A minibinder against asymmetrical bis(5'-nucleosyl)-tetraphosphatase

The starting design was a 92-residue helical minibinder, lying with its third and fifth helices against the asymmetrical bis(5'-nucleosyl)-tetraphosphatase of a TACK group archaeon.

Target sequence: MGRIIEKSAGAIVFYMDSVDKREYLLLHYPSGHWDFPKGNIEFGEDPLQTAYREVMEETGLSRDVLILIQGFEKTIKYYFMSHGNIVYKTVIFYLMRSLSKDVKLSWEHKGYRWLSFPEAYNLATFKTAKNLLRDAEQYIRKLIKDGLLKP

Starting binder: NEELEELFLRIVRLINNGESPSSEDISRFVSLLEQAEDDPDDLEYFQQLMFEEGDRKVFRALAELFREHGSGPSDEFADFFSLLYIRAPERQ

Predicted starting complex, target first:
Amino acid sequence: MGRIIEKSAGAIVFYMDSVDKREYLLLHYPSGHWDFPKGNIEFGEDPLQTAYREVMEETGLSRDVLILIQGFEKTIKYYFMSHGNIVYKTVIFYLMRSLSKDVKLSWEHKGYRWLSFPEAYNLATFKTAKNLLRDAEQYIRKLIKDGLLKP
Amino acid sequence: NEELEELFLRIVRLINNGESPSSEDISRFVSLLEQAEDDPDDLEYFQQLMFEEGDRKVFRALAELFREHGSGPSDEFADFFSLLYIRAPERQ
């Protein structure tokens, strides 16, 4: 059985108009699952460049409305079989604040939702996505408490 | 694929309860996995679900059951489940 390494990047995207209200963006994929925007790292890209490109391509949220939240970088890993090969998949996730909720969804996705943390946590399909949402919420709360993130 | 996901989770519950899935359940599971090959993105996402929801006990049992089924496609998935058993889930 052959071995393939695949690397992707994406972002947890949130909107915040007050210290008590955050909404996370989840996409409804064709397979029926709910997850973050992400995609494969292309030749010549670093992971952050990929994350910005994939968020823009999948949601229409361009770099001029996205603010990278420094100090947050998380990785998930899983295996799957494709054409008789084992694929070792790594996905790097960043945390981004969007100044806009105006999503222009790519044709490929079935829908999207902006959701409070409890709602997003419940809707996200994978345990790793639920864990990422929890980590993001905790990190954002810390930044707000420390005066490093404001509405 | 809702049917594929529902069948997998039911099989997980049976194995975790010390029971065996029926041969009909395994045949249906193999058939659904074969059908999912027509949509590789869907098959990838389902396999991520298996990776995240399964554990060493489940992967070992599925490897044995798929090997017993004995078709070409089920043997490939039996090899995959054997790999998952060996490599993955010390986190359980």

All structures and changes in binding described here were computed, not measured.

Helix 3 ran from the target's S31, H33 and K89, past the strand carrying Y78 to M81, to the target's F126, K127 and T128. Helix 5 covered the target's Y79, F80, M81 and I86. Each trial made substitutions in the parent, the best binder up to that point, and was compared with it.

The first trial made Y45->F and E52->K, and we'd expect binding weaker than the parent's. Y45 had rested on the target's S31, H33 and F126, while E52 had hydrogen-bonded to target T128 and the backbone of K127 and T128. Neither replacement kept a steady contact, and the binder sat differently. Lysine cannot accept hydrogen bonds as a carboxylate does, which may have contributed.

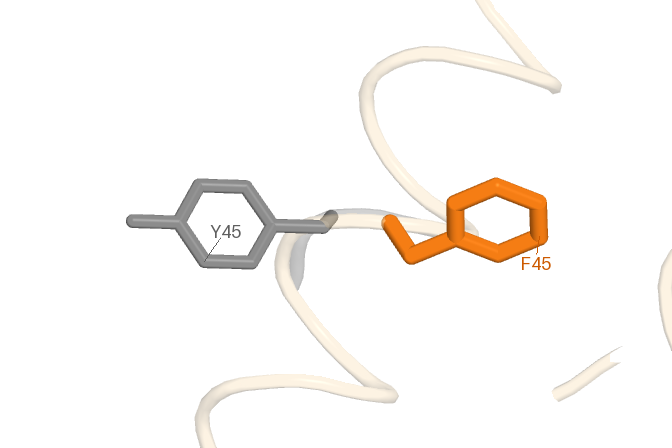
Y45->F, with the old binder overlaid on the new pose and no target residue near enough to draw; close-ups show old side chains gray, new ones orange and target residues blue. Here and below, any dashes link polar atoms that lie close in one sampled model; the text counts only contacts that most of the models share.

Given Q47->N, E52->D and R87->E, the second variant was expected to fall far short of the parent in binding. It could not be placed reliably, so its contacts are unknown. Q47 had reached the target's M81 backbone, and both it and E52 were shortened by a carbon, perhaps too much to span those gaps.

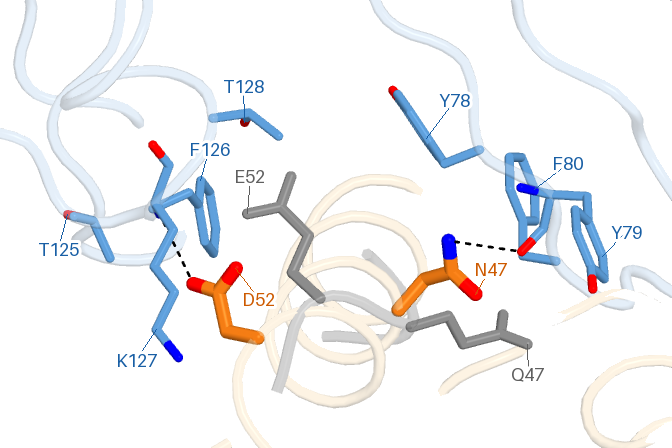
E52->D and Q47->N beside target Y78 to F80 and T125 to T128.

Trial 3, L43->Y with R87->E, was flagged for a possible gain in predicted affinity. R87 had simply leaned on target Y79. Glutamate kept that contact, hydrogen-bonded to target Y79 and Y88, and formed a salt bridge with target R3, so an acid plausibly suited this basic neighborhood. Y43 grazed target M81, where leucine had made no lasting contact. The credit could not be divided, and both substitutions entered the new parent.

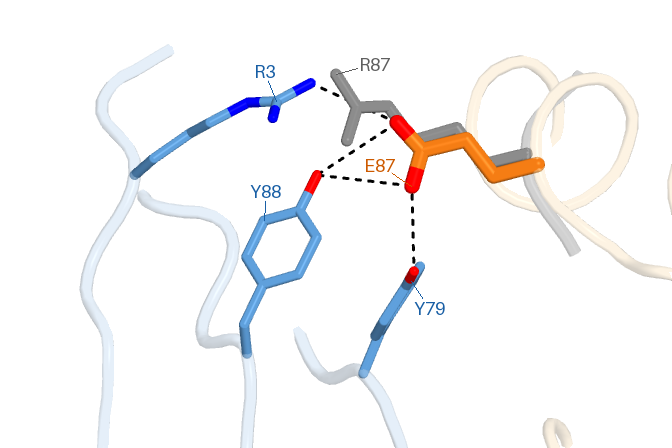
R87->E with target R3, Y79 and Y88.

For Q47->N with E76->M in trial 4, we'd expect much weaker binding than the parent's. M76 lay against target M81 as glutamate had. N47 still touched target F80 but lost its packing and backbone hydrogen bond with M81, suggesting that glutamine's length mattered. The binder's D42 also lost a hydrogen bond to target S31, and E87 its salt bridge.

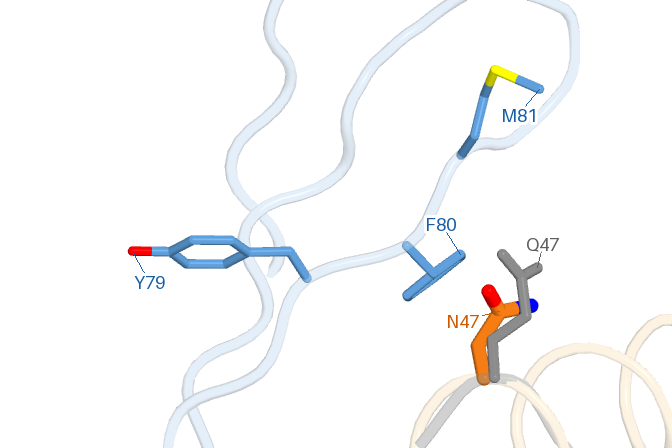
Q47->N beside target Y79, F80 and M81.

With E6->S, E44->D and Q47->N, the fifth variant was predicted to bind far less well than the parent. Binder position 6 stayed off the interface. D44 kept the hydrogen bond to target Y78 and the salt bridge to K89, and even gained one to K38, but no longer packed on target Y78 and F80. N47 again missed the target's M81. Added charge pairing apparently did not make up for lost reach.

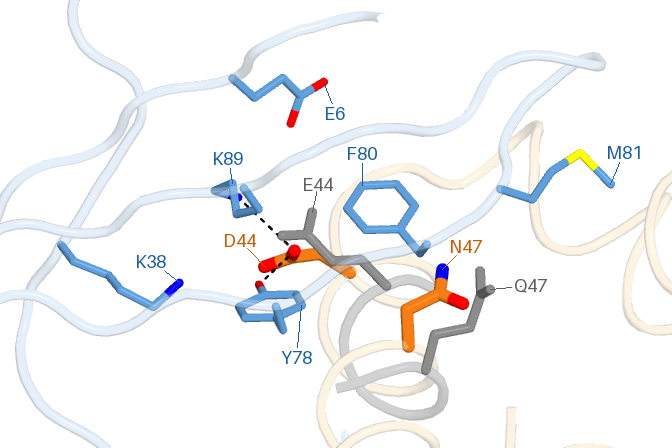
E44->D and Q47->N among target E6, K38, Y78, F80, M81 and K89.

Trial 6 combined E44->D, E52->D and L83->F, raising a flag for a large predicted loss of affinity. No dependable pose emerged. Two well-connected glutamates had been shortened while the leucine on target I86 was enlarged, and their effects could not be separated.

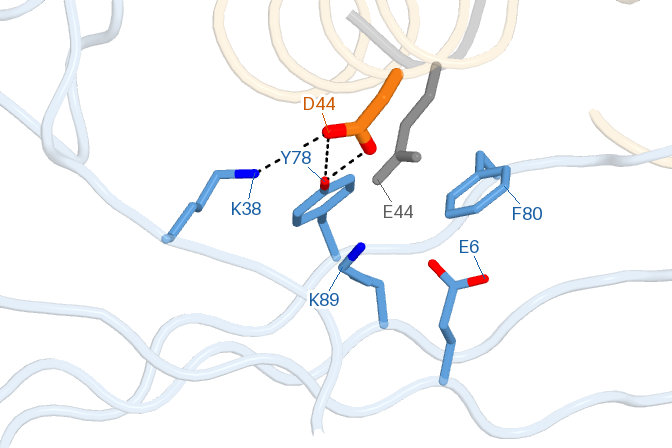
E44->D near target E6, K38, Y78, F80 and K89.

For trial 7, E76->I with F80->V, we'd expect binding well below the parent's. The binder's F80 had spread across the target's Y79, F80, M81 and I86, and E76 had touched M81. Neither new residue held a contact, and the pose shifted. Valine was probably too small to stand in for the ring.

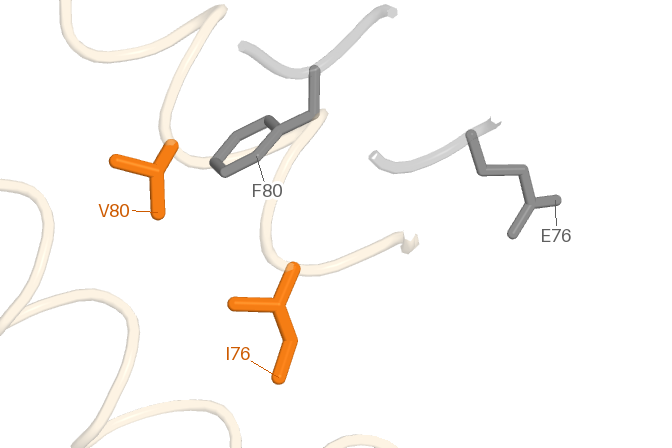
F80->V and E76->I, with the old binder overlaid on the new pose and no target residue in drawing range.

Given Y45->D, Q47->N and E52->Q, the eighth variant was expected to trail the parent badly in binding. D45 hydrogen-bonded to target S31 and H33 but gave up tyrosine's packing on T125 and F126. Q52 held the target's K127 backbone but let go of T128, and N47 lost target M81. The new polar bonds seemed a poor exchange for these losses.

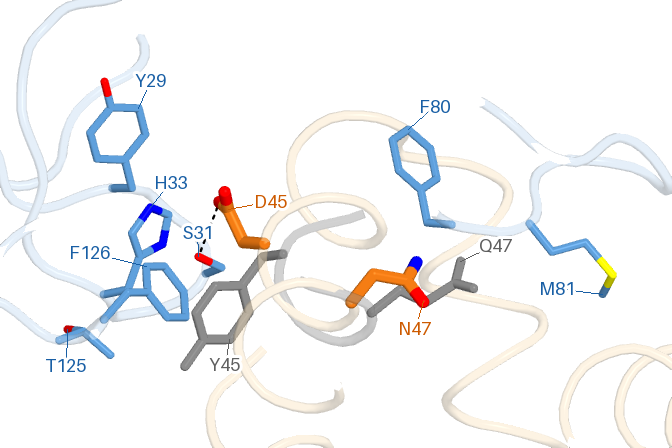
Y45->D and Q47->N with target S31, H33, F80, M81, T125 and F126.

Trial 9 made E44->D, P73->R and E76->Q, and the prediction flagged a steep drop in affinity. D44 again kept its bonds to target Y78 and K89 without glutamate's aromatic packing. Q76 stayed on target M81, and R73 only brushed the target nearby. The unchanged Q47 also came away from M81, hinting that helix 3 was less well seated.

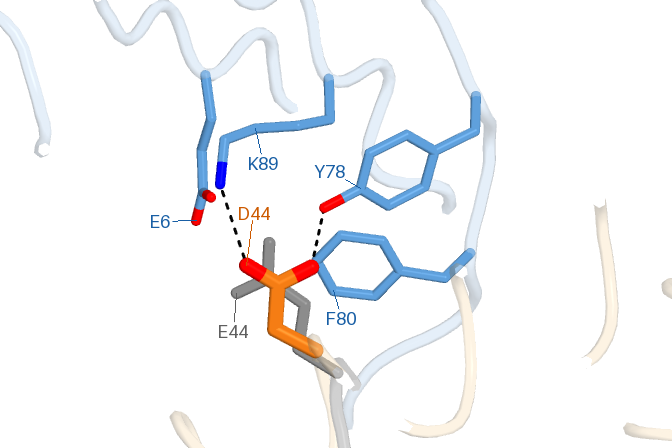
E44->D beside target E6, Y78, F80 and K89.

For E52->P with L84->F in trial 10, we'd expect far weaker binding than the parent's. F84 rested on target Y79 as leucine had, but P52 lost all of glutamate's contacts. Proline may also have distorted the helix, since the binder's neighboring F51 left target Y78 and Y79.

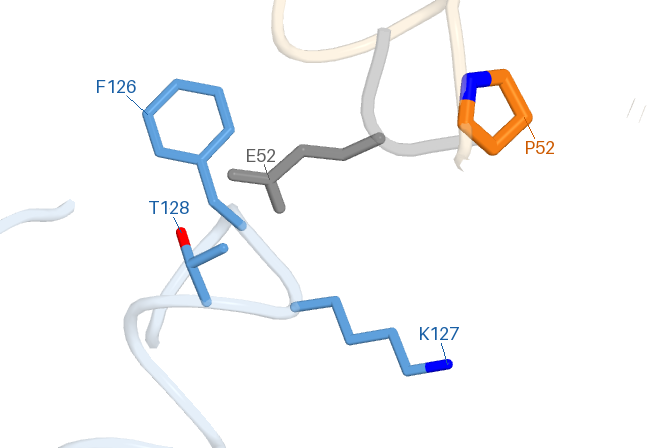
E52->P next to target F126, K127 and T128.

With Y45->F and E53->R in trial 11, binding was predicted to fall well short of the parent's. The binder's position was uncertain. Y45 lost its hydroxyl, and E53's salt bridge partner, target K127, was offered a like charge instead; either could have hurt.

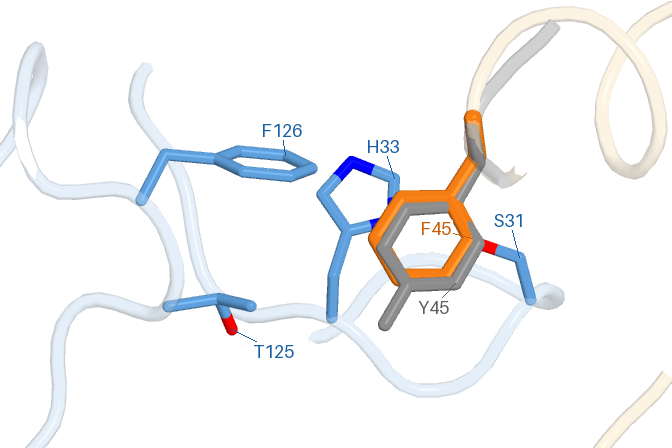
Y45->F with target S31, H33, T125 and F126.

Trial 12, with Y43->V, L83->I and L84->I, was flagged for a large predicted affinity loss. There was no trustworthy pose to explain it. The old residues had touched target M81, I86 and Y79, respectively. All the replacements were beta-branched, a shape that helices generally tolerate less well.

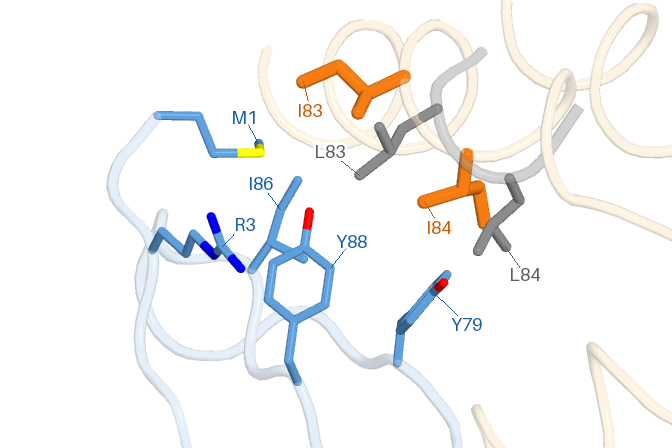
L83->I and L84->I near target R3, Y79, I86 and Y88.

For Q48->H with E53->R in trial 13, we'd expect binding much weaker than the parent's. H48 packed against target Y78 and F126 just as glutamine had. R53 lost the salt bridge to target K127, and E87 came off target Y79. Charge reversal was a likely cause, here as in trial 11, though it was never tested alone.

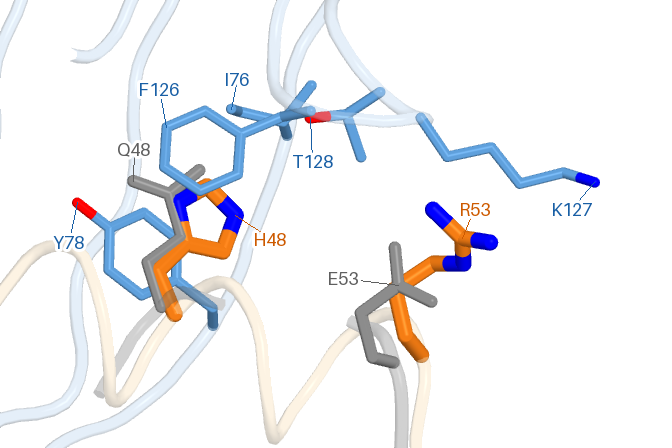
Q48->H and E53->R by target Y78, F126, K127 and T128.

Given E44->F and F77->Y, the fourteenth variant was expected to bind far more weakly than the parent, and it found no convincing pose. Phenylalanine could not reproduce E44's bonds to target Y78 and K89, while tyrosine added a hydroxyl to a ring that had packed on target M81.

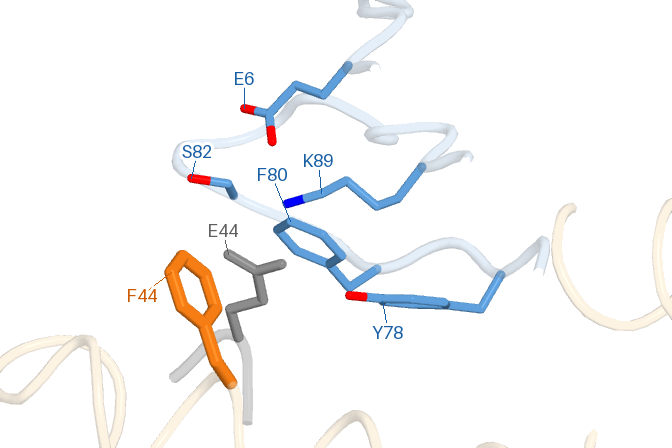
E44->F among target E6, Y78, F80 and K89.

Trial 15 brought V30->L, P73->E and L83->F, and was flagged for a possible gain in predicted affinity. Binder positions 30 and 73 made no lasting contact before or after. L83 had touched only target I86, whereas F83 also reached R3 and Y79. That wider coverage may have outweighed E87's lost bonds to target R3 and Y88 and Q47's lost packing on M81. It also suggests that trial 6 suffered from its other substitutions. This variant became the parent, with all three changes.

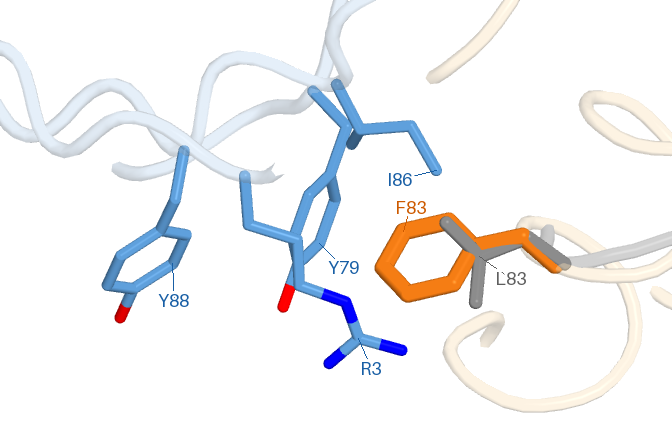
L83->F with target R3, Y79, I86 and Y88.

For F51->R, E52->D and F77->P in trial 16, we'd expect binding far below the parent's. R51 stayed on target Y78 and Y79 and added a hydrogen bond to the Y79 backbone. However, D52 held target K127 without reaching T128, and P77 lost target M81. Proline may have unsettled helix 5, as the binder's E76 and F80 also shed contacts.

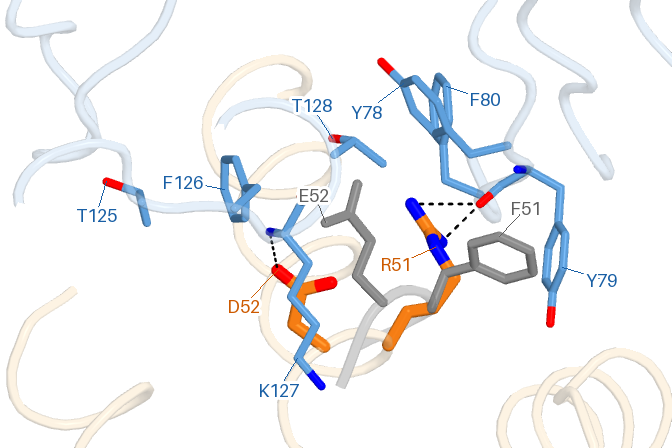
E52->D and F51->R beside target Y78 to F80 and T125 to T128.

With E44->M, F80->A and E87->G in trial 17, the variant was predicted to fall far short of the parent in binding. No reliable pose was found. The substitutions removed the acid facing target K89, the ring covering target M81 and I86, and the side chain bonded to target Y79, so any of them could have been responsible.

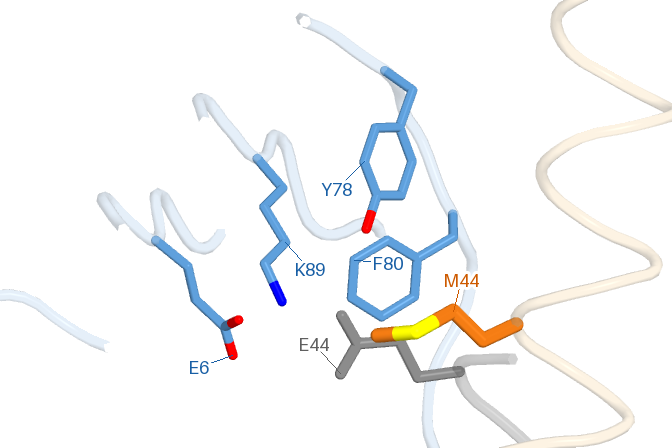
E44->M near target E6, Y78, F80 and K89.

The best design overall came from trial 15. It carried V30->L, L43->Y, P73->E, L83->F and R87->E, had a confidently modelled interface, and was predicted to bind far better than the starting design.

Final binder: NEELEELFLRIVRLINNGESPSSEDISRFLSLLEQAEDDPDDYEYFQQLMFEEGDRKVFRALAELFREHGSGESDEFADFFSFLYIEAPERQ

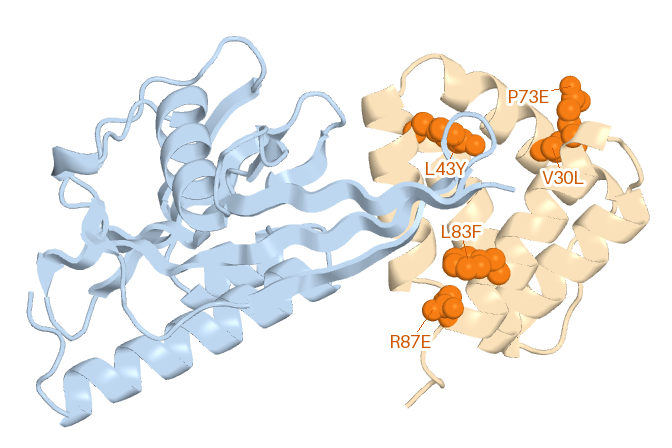
The final complex, with the target pale blue, the binder pale orange and side chains that differ from the start as orange spheres.

For this target, the predictions favored long polar side chains on binder helix 3: E44 for the target's Y78, F80 and K89, Q47 for its M81 backbone, E52 for its K127 and T128, and E53 for the charge of K127. Aromatic Y45 and F51 supplied packing on the target's F126 and on its Y78 and Y79, respectively. On helix 5, they favored large hydrophobic residues, F77, F80, F83 and L84, over the target's Y79 to M81 and I86, with E87 hydrogen-bonding to target Y79.

They disfavored shortening binder residues 44, 47 or 52, removing the acid at 44, placing positive charge at 52 or 53, replacing Y45, shrinking F80, and putting proline in the contacting helices. Since substitutions always came in groups, these preferences are inferences from patterns across the trials.